The target is the TATA-box-binding protein of a Thermoplasmatales archaeon: MILLFKVDQGKTFIKGIYILLEGHSMEDVVTENIIVEAKISDEFDLDAIAKELPDAKYNPDEFPGIEIRFPRASTIITKRGDFICSGAKDINEAKELLAKVVDILKEKGFKAKKKVKIGIKNLVISKDVKRWIDVKKLSLDLENVEYNPDKFPGAIYRGENGLIALIFDSGKIVCVGSADKKVLERFLKEVMEKIEGVG

The starting binder is a nanobody, numbered sequentially along its chain: QVQLQESGGGLVQSGGSLRLSCAASRNILSFLVMGWYRQAPGNQRELVASIFSTGTIYYVDSVKGRFTISRDIAENTVYLQMNSLNPEDTAVYYCKGYEFSRGRSADYWGKGTQVTVSS

Folding the sequences together gives this model.
């Protein structure tokens, strides 16, 4: 990656180099969400648990579980015994929150398992390339790109192994399909290179 | 700006079917849970069906076996297939996305689509 520099001569040439280098930059990649799941029981009686946890959020008419909020993350337990965590910094923080929730449940007399398999189930990253993208042309030039604006406002780029990029004419690109951030980042770079190659 | 747009409502005879769609302007997997809600005149808005970003699905008892929530991640759309409709299903149906990230929660609601089931 070549750093940007200011030059007051040859600005058309320098502008061209700048635009090309920015198209391959991975700076300003945003992790939109990390969602972690584990099975911590065979089932939960949510009504009974809510009676013992008055500070937890529980309204079955509004929400399909008991929500226990932490400063940066939300944890949800479901009737089927799932623990779901959104907004944790990483898998290690999610493991810590799982342990806390299990301890809370055990203290109140409910069965829950702490020694469980836990993993990232959804990871979403995005980048704004801060320029217009001709998504219709992209879909015409690339056979792995679908664009149907009646159904979805962006183009859908289908990669290998279930990787998907959503490409918007505003310049936003969203990547999903792997729980591995490095895999998604490599895929984002591939997508940006393909966008630049359409021409 | 997150936008949710429902479509597929209308008038249908008792016993009929409708399919509702909710198109999102933001990746649906970034929501912790998405769901369908309904509000009949004079009633509070109530949950109908939910799908977590993980794929876990919940239905309220009154629609279980008749309604199916699904999604197409590639089309960024959540669906509600409603079968065996009866007049008690008449309501405005809303799509909702719930997010919790960076220490903050947010609810996003669509504008709703009317479903009317004639006897």
């Amino acid at each position: 990656m070549i750093l940007l520099f200011k030059v007051d001569q040859g600005k058309t040439f320098i502008k061209g180099i700048y635009i090309l280098l920015e198209g391959h930059s991975m700076e300003d990649v945003v992790t939109e969400n990390i969602i972690v799941e584990a099975k911590i029981s065979d089932e939960f009686d949510l009504d009974a648990i809510a009676k013992e946890l008055p500070d937890a959020k529980y309204n079955p008419d509004e929400f399909p579980g008991i929500e226990i909020r932490f400063p940066r993350a939300s944890t949800i337990i479901t009737k089927r015994g799932d623990f779901i965590c959104s907004g944790a910094k990483d898998i290690n923080e999610a493991k810590e929150l799982l342990a806390k929730v299990v301890d809370i449940l055990k203290e109140k007399g409910f069965k829950a398992k702490k020694k469980v398999k836990i993993g990232i189930k959804n990871l979403v990253i995005s980048k704004d390339v801060k320029r217009w993208i001709d998504v219709k042309k992209l879909s015409l030039d690339l056979e792995n790109v679908e664009y149907n604006p009646d159904k979805f406002p962006g183009a859908i780029y289908r990669g290998e192994n279930g990787l998907i990029a959503l490409i918007f004419d505003s310049g936003k690109i969203v990547c999903v399909g792997s729980a591995d951030k490095k895999v998604l980042e490599r895929f984002l770079k591939e997508v940006m290179e393909k966008i630049e190659g359409v021409g | 700006q997150v936008q949710l747009q429902e479509s597929g409502g209308g008038l249908v005879q008792s016993g009929g079917s409708l399919r509702l769609s909710c198109a999102a302007s933001r990746n649906i997997l970034s929501f912790l849970v998405m769901g369908w809600y309904r509000q009949a005149p004079g009633n509070q808005r109530e949950l109908v069906a939910s799908i977590f970003s993980t794929g876990t699905i919940y239905y309220v008892d009154s629609v279980k076996g008749r309604f199916t929530i699904s999604r197409d991640i590639a089309e960024n759309t959540v669906y509600l297939q409603m079968n065996s409709l009866n007049p008690e299903d008449t309501a405005v149906y809303y799509c909702k996305g719930y997010e919790f990230s960076r220490g903050r929660s947010a609810d996003y609601w669509g504008k709703g689509t009317q479903v009317t089931v004639s006897s």

The site lies mostly on the target's strands. It includes a hydrophobic patch of Ile35, Ile76 and Ile84, a loop carrying Phe63 and Pro64, and polar residues such as Glu37, Arg69 and Asn122. The binder meets it with all three CDR loops and some framework. Every structure and outcome here is a model's prediction, not a measurement. Each variant makes one substitution in the working design, the best so far, and is compared with it.

Binder Ser53, in CDR2, hydrogen-bonds to target Asn122 through both backbone and side chain. Is binding predicted to improve with Ser53→Arg? No, it is far worse. The model cannot place this variant reliably, so its contacts are unknown. A long, charged side chain probably does not fit where serine sits so close to the target.

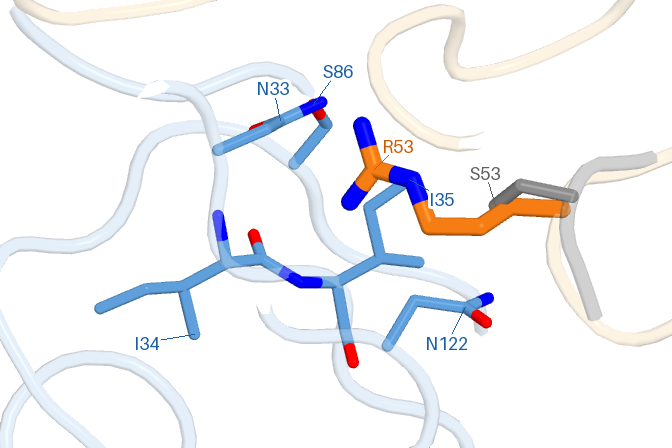
Ser53→Arg, laid onto the earlier design's pose, with the old side chain in gray, the new one in orange, and target residues including Asn33, Ile35 and Asn122 in blue. Dashes in these pictures mark polar contacts in a single prediction; the text follows the consensus of the predictions, so the two can differ.

Binder Phe31, in CDR1, only grazes target Ile35. What is the predicted verdict on Phe31→Trp? Indifferent, with no real change, so Phe31 stays. Tryptophan finds no lasting partner, and binder Leu32 loses its contact with Ile35. A larger ring seems to offer little at a position that hardly reaches the target.

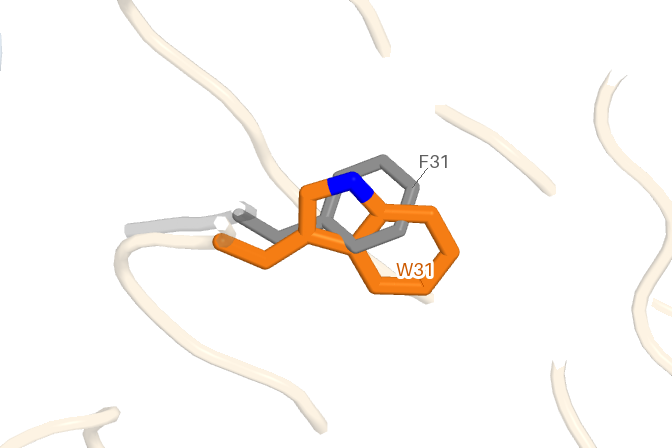
Phe31→Trp, with no target residue near enough to draw.

Binder Thr54, in CDR2, hydrogen-bonds to target Glu37 and rests against both Glu37 and Lys121. Before ordering Thr54→Ser, should we expect it to hurt? Yes, predicted binding suffers. Serine keeps the Lys121 contact but lets go of Glu37, and the binder's hydrogen bonds to target Asn33 and Arg72 also disappear. Since both residues have a hydroxyl, threonine's methyl group may be what holds it in position.

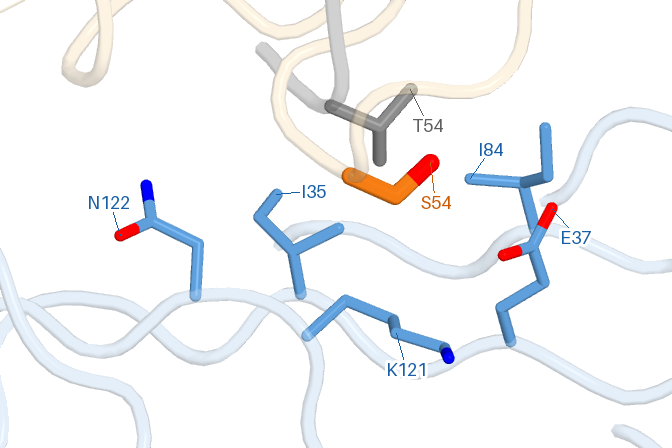
Thr54→Ser, with target Ile35, Glu37, Ile84, Lys121 and Asn122.

Binder Phe100, in CDR3, lies against target Arg69, Ala73 and Ser74, with a backbone hydrogen bond to Ser86. Does the model favor Phe100→Ala? No, predicted binding is worse. Of those contacts, only the backbone bond survives. Binder Tyr98 and Gly103 lose hydrogen bonds to target Arg69 and Arg72, and binder Arg102 comes close to the like-charged Arg72. The ring probably both covers target surface and braces its own loop.

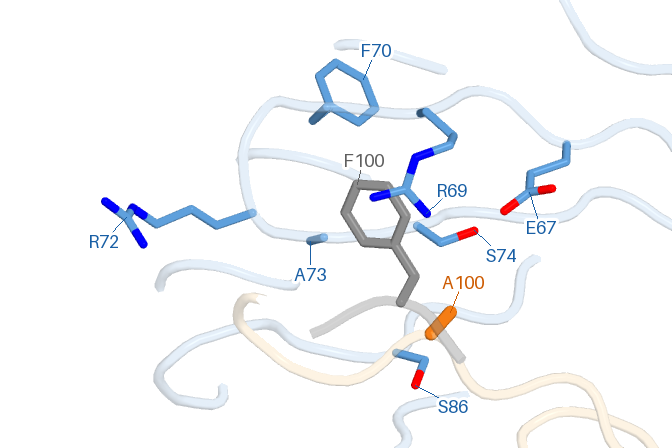
Phe100→Ala, with target Arg69, Arg72, Ala73, Ser74 and Ser86.

Back at binder Thr54, beside target Glu37 and Lys121, what is the verdict on Thr54→His? Very unfavorable, with much weaker predicted binding. No dependable arrangement of the complex emerges. Histidine can form hydrogen bonds, but its ring is likely too bulky for the space threonine occupies.

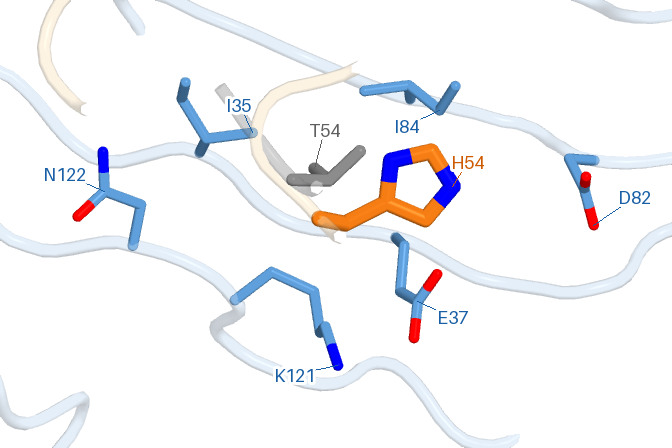
Thr54→His, with target Ile35, Glu37, Lys121 and Asn122.

Binder Ser53 still holds target Asn122 by its hydroxyl and backbone. Would Ser53→Thr hurt binding? Yes, the prediction is weaker. Threonine keeps those bonds and even adds contact with target Ile35 and Asn122, while binder Ser30 loses its backbone bond to target Asn33. The added methyl may nudge CDR1 aside, though the local contacts alone do not explain the decline.

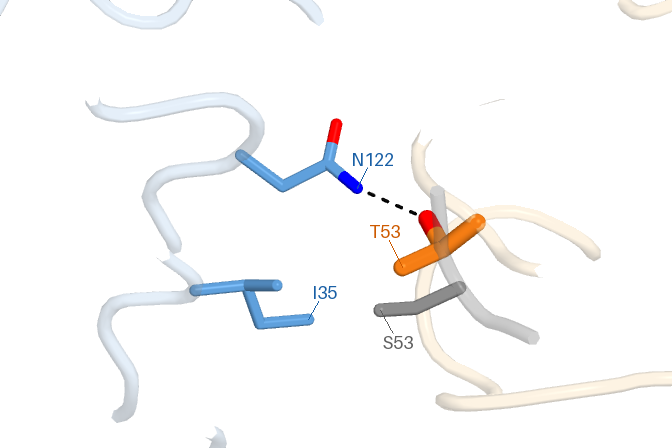
Ser53→Thr, with target Ile35 and Asn122.

Binder Ser30, in CDR1, makes a backbone hydrogen bond to target Asn33. Is binding predicted to improve with Ser30→Met? Yes, it is better, and Met30 joins the working design. Methionine settles against target Val124 in place of the Asn33 bond. The backbones of binder Leu29 and Ala74 gain hydrogen bonds to target Asn122 and Arg158, while binder Ser53 releases Asn122 and binder Asn76 leaves target Phe152. A flexible, nonpolar side chain reaching a hydrophobic surface plausibly outweighs these losses.

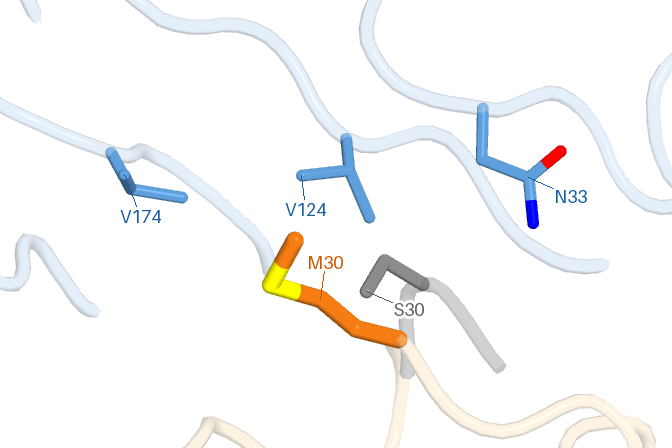
Ser30→Met, with target Asn33, Val124 and Val174.

Binder Thr56, in CDR2, hydrogen-bonds to target Glu37. What is the predicted verdict on Thr56→Arg? Strongly unfavorable, with much weaker binding. Arginine does form salt bridges with target Glu37 and Asp82. However, binder Leu47 loses contact with target Phe63, Phe52 with Thr78, and Ala74 with Arg158. Accommodating the long side chain may shift the whole binder, at a cost that charge pairing does not repay.

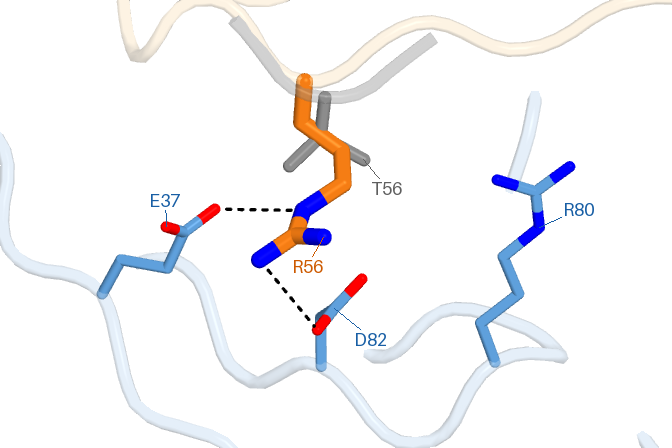
Thr56→Arg, with target Glu37, Arg80 and Asp82.

Binder Val33, in CDR1, leans on target Phe63. Should we expect Val33→Leu to hurt? No, it is essentially neutral in the prediction, and Val33 stays. Leucine touches both Phe63 and Pro64, and binder Ser53 regains a hydrogen bond to target Asn122. This spot seems to accept either aliphatic residue, and the added contacts bring no clear benefit.

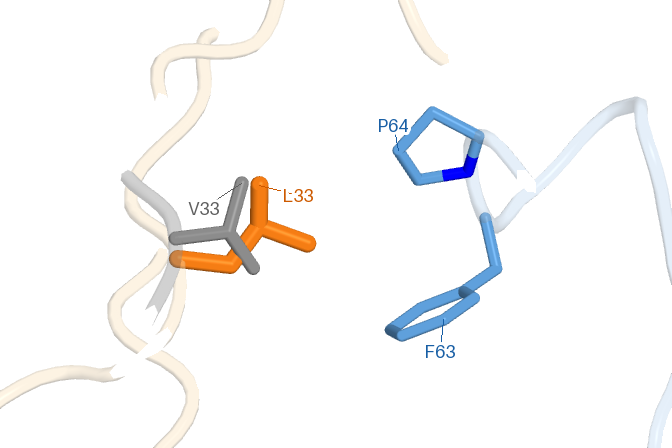
Val33→Leu, with target Phe63 and Pro64.

Binder Thr54 has the acidic target Glu37 as its hydrogen-bond partner and Lys121 as a neighbor. Does the model favor Thr54→Lys? No, predicted binding is far worse, and the binder's placement becomes uncertain. Lysine could in principle pair with Glu37, but it also brings positive charge toward Lys121. Taken with histidine and serine, it suggests that this position needs threonine's particular size and shape.

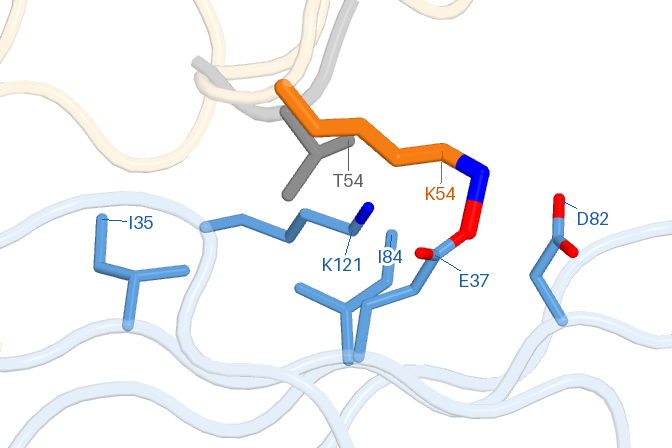
Thr54→Lys, with target Glu37, Asp82 and Lys121.

Binder Tyr58, in CDR2, rests on target Pro64. What is the verdict on Tyr58→Asp? Favorable, with stronger predicted binding, so Asp58 is carried forward alongside Met30. Aspartate contacts target Lys79 instead, and the backbones of binder Ile57 and Tyr59 gain hydrogen bonds to target Arg80 and Lys79. A short, acidic side chain probably suits this basic loop and lets the binder's backbone approach it.

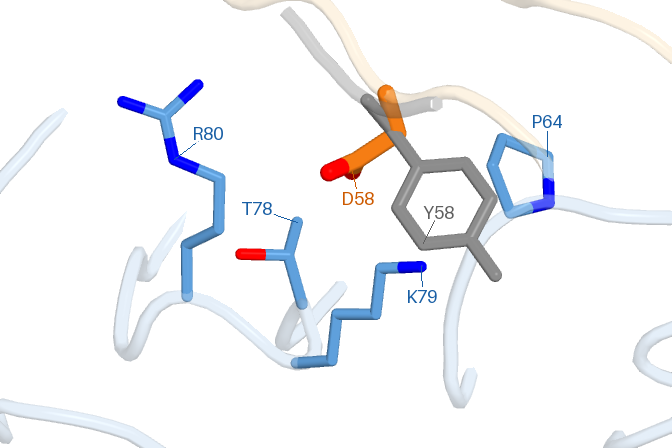
Tyr58→Asp, with target Pro64, Thr78, Lys79 and Arg80.

The ring of binder Phe100 still covers target Arg69, Ala73 and Ser74. Would Phe100→Asn hurt? Yes, predicted binding suffers badly. Asparagine hydrogen-bonds to target Glu67 and keeps the Ser74 contact and the backbone bond to Ser86. It no longer covers Arg69 or Ala73, and binder Ile57 loses its bond to target Arg80. A new polar bond appears to be poor compensation for a broad, flat surface.

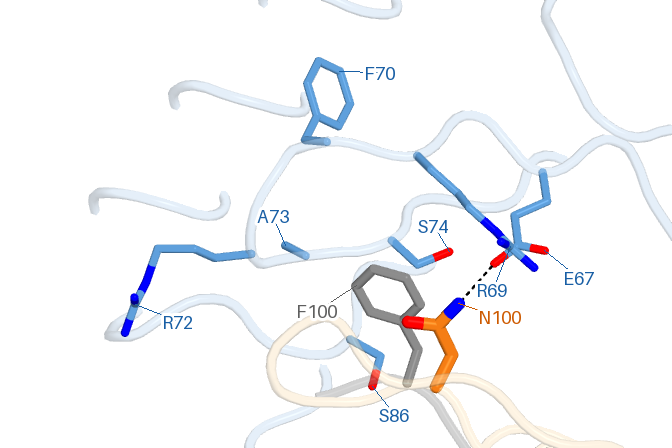
Phe100→Asn, with target Glu67, Arg69, Ala73, Ser74 and Ser86.

Target Arg69, against which binder Phe100 lies, is positively charged. Is binding predicted to improve with Phe100→Glu? No, it is worse. Glutamate forms a salt bridge with Arg69, hydrogen-bonds to target Ser86, still touches Ser74 and adds a backbone bond to Asn33, but Ala73 is left behind. Stripping water from a carboxylate is costly, which may help explain why these bonds do not replace the ring.

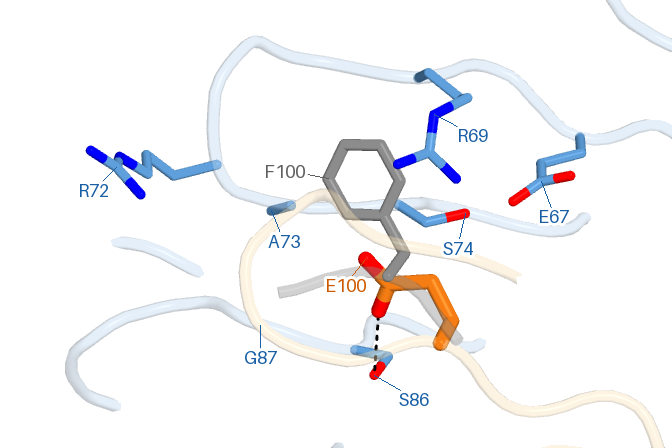
Phe100→Glu, with target Arg69, Ala73, Ser74 and Ser86.

Binder Phe100 offers a nonpolar face to target Arg69, Ala73 and Ser74. What is the predicted verdict on Phe100→Ile, another nonpolar residue? Very unfavorable, with much weaker binding. The model settles on no trustworthy complex. Hydrophobicity alone seems insufficient, perhaps because a branched side chain cannot lie flat against an arginine as an aromatic ring can.

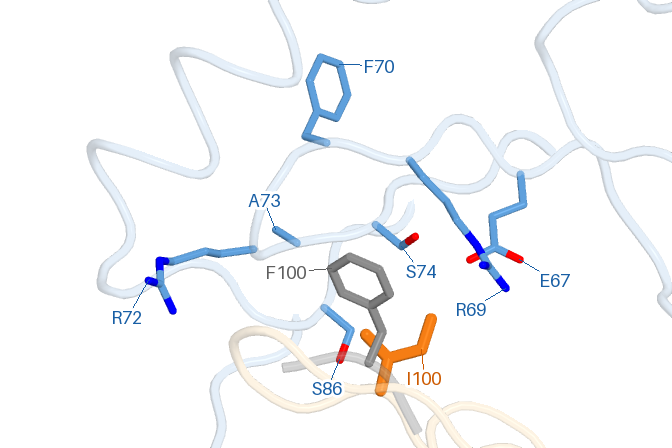
Phe100→Ile, with target Arg69, Phe70, Ala73 and Ser74.

Binder Phe31 began with only a glancing contact to target Ile35. Should we expect Phe31→Ile to hurt? No, it actually helps in the prediction, and Ile31 enters the working design. Isoleucine itself has no persistent contact with the target. Instead, binder Met30 extends to target Val174, and the backbones of binder Ser53 and Phe100 gain bonds to target Asn122 and Asn33, while binder Leu29 gives up its bond to Asn122. The benefit is probably indirect, with isoleucine letting CDR1 settle in a way that neither aromatic residue does.

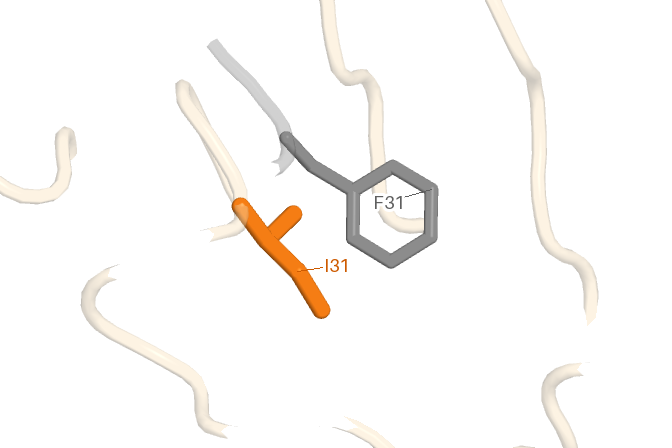
Phe31→Ile, with no target residue close enough to be shown.

Binder Met30 now lies against target Val124 and Val174. Does the model favor the reversal Met30→Ser? No, predicted binding is worse, so Met30 stays. Serine only brushes target Asn33 and Val124. Binder Ala74 and Phe100 lose their backbone bonds to target Arg158 and Asn33, and binder Glu75 approaches the like-charged target Glu146. This supports the inference that methionine's hydrophobic reach matters, also with Asp58 and Ile31 present.

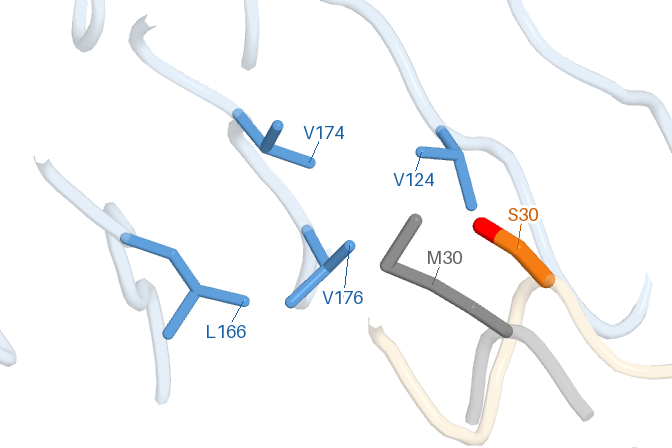
Met30→Ser, with target Val124, Leu166, Val174 and Val176.

The best design combines Ser30→Met, Phe31→Ile and Tyr58→Asp, and its sequence is: QVQLQESGGGLVQSGGSLRLSCAASRNILMILVMGWYRQAPGNQRELVASIFSTGTIDYVDSVKGRFTISRDIAENTVYLQMNSLNPEDTAVYYCKGYEFSRGRSADYWGKGTQVTVSS

It is predicted to bind far better than the starting nanobody, with a confidently modelled interface in which binder Asp58 forms a salt bridge with target Lys79.

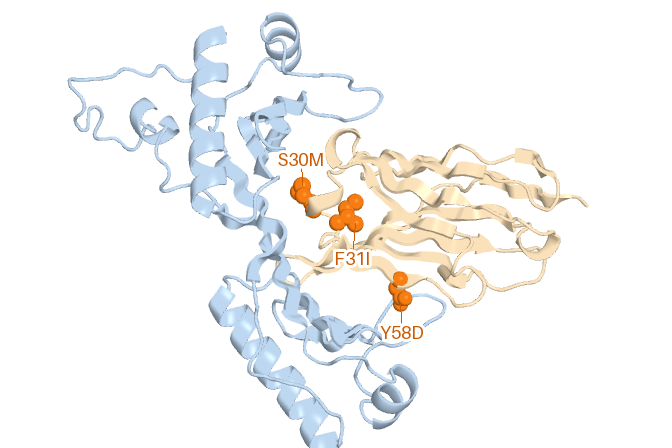
The whole final complex, with the target in pale blue, the binder in pale orange and the side chains that differ from the start as orange spheres.

For this target, the predictions favor an aromatic ring at binder position 100, over target Arg69, Ala73 and Ser74. They favor a long, nonpolar side chain at 30 for target Val124 and Val174, and a short, acidic one at 58 beside target Lys79. In CDR2 they prefer small hydroxyl residues, with Ser53 for target Asn122 and Thr54 and Thr56 for target Glu37. Position 31 does best with isoleucine, apparently by indirect means, and 33 accepts valine or leucine. Binder Leu32 and Phe52 cover the target's isoleucine patch and Tyr98 bonds to target Glu67 and Arg69, although no variant tests these three.

The predictions argue against large or basic side chains at 53, 54 and 56, against even swapping serine and threonine at 53 or 54, and against trading Phe100 for a small, polar or branched residue. They also caution against judging a substitution by a new salt bridge alone, since the rest of the interface may pay for it.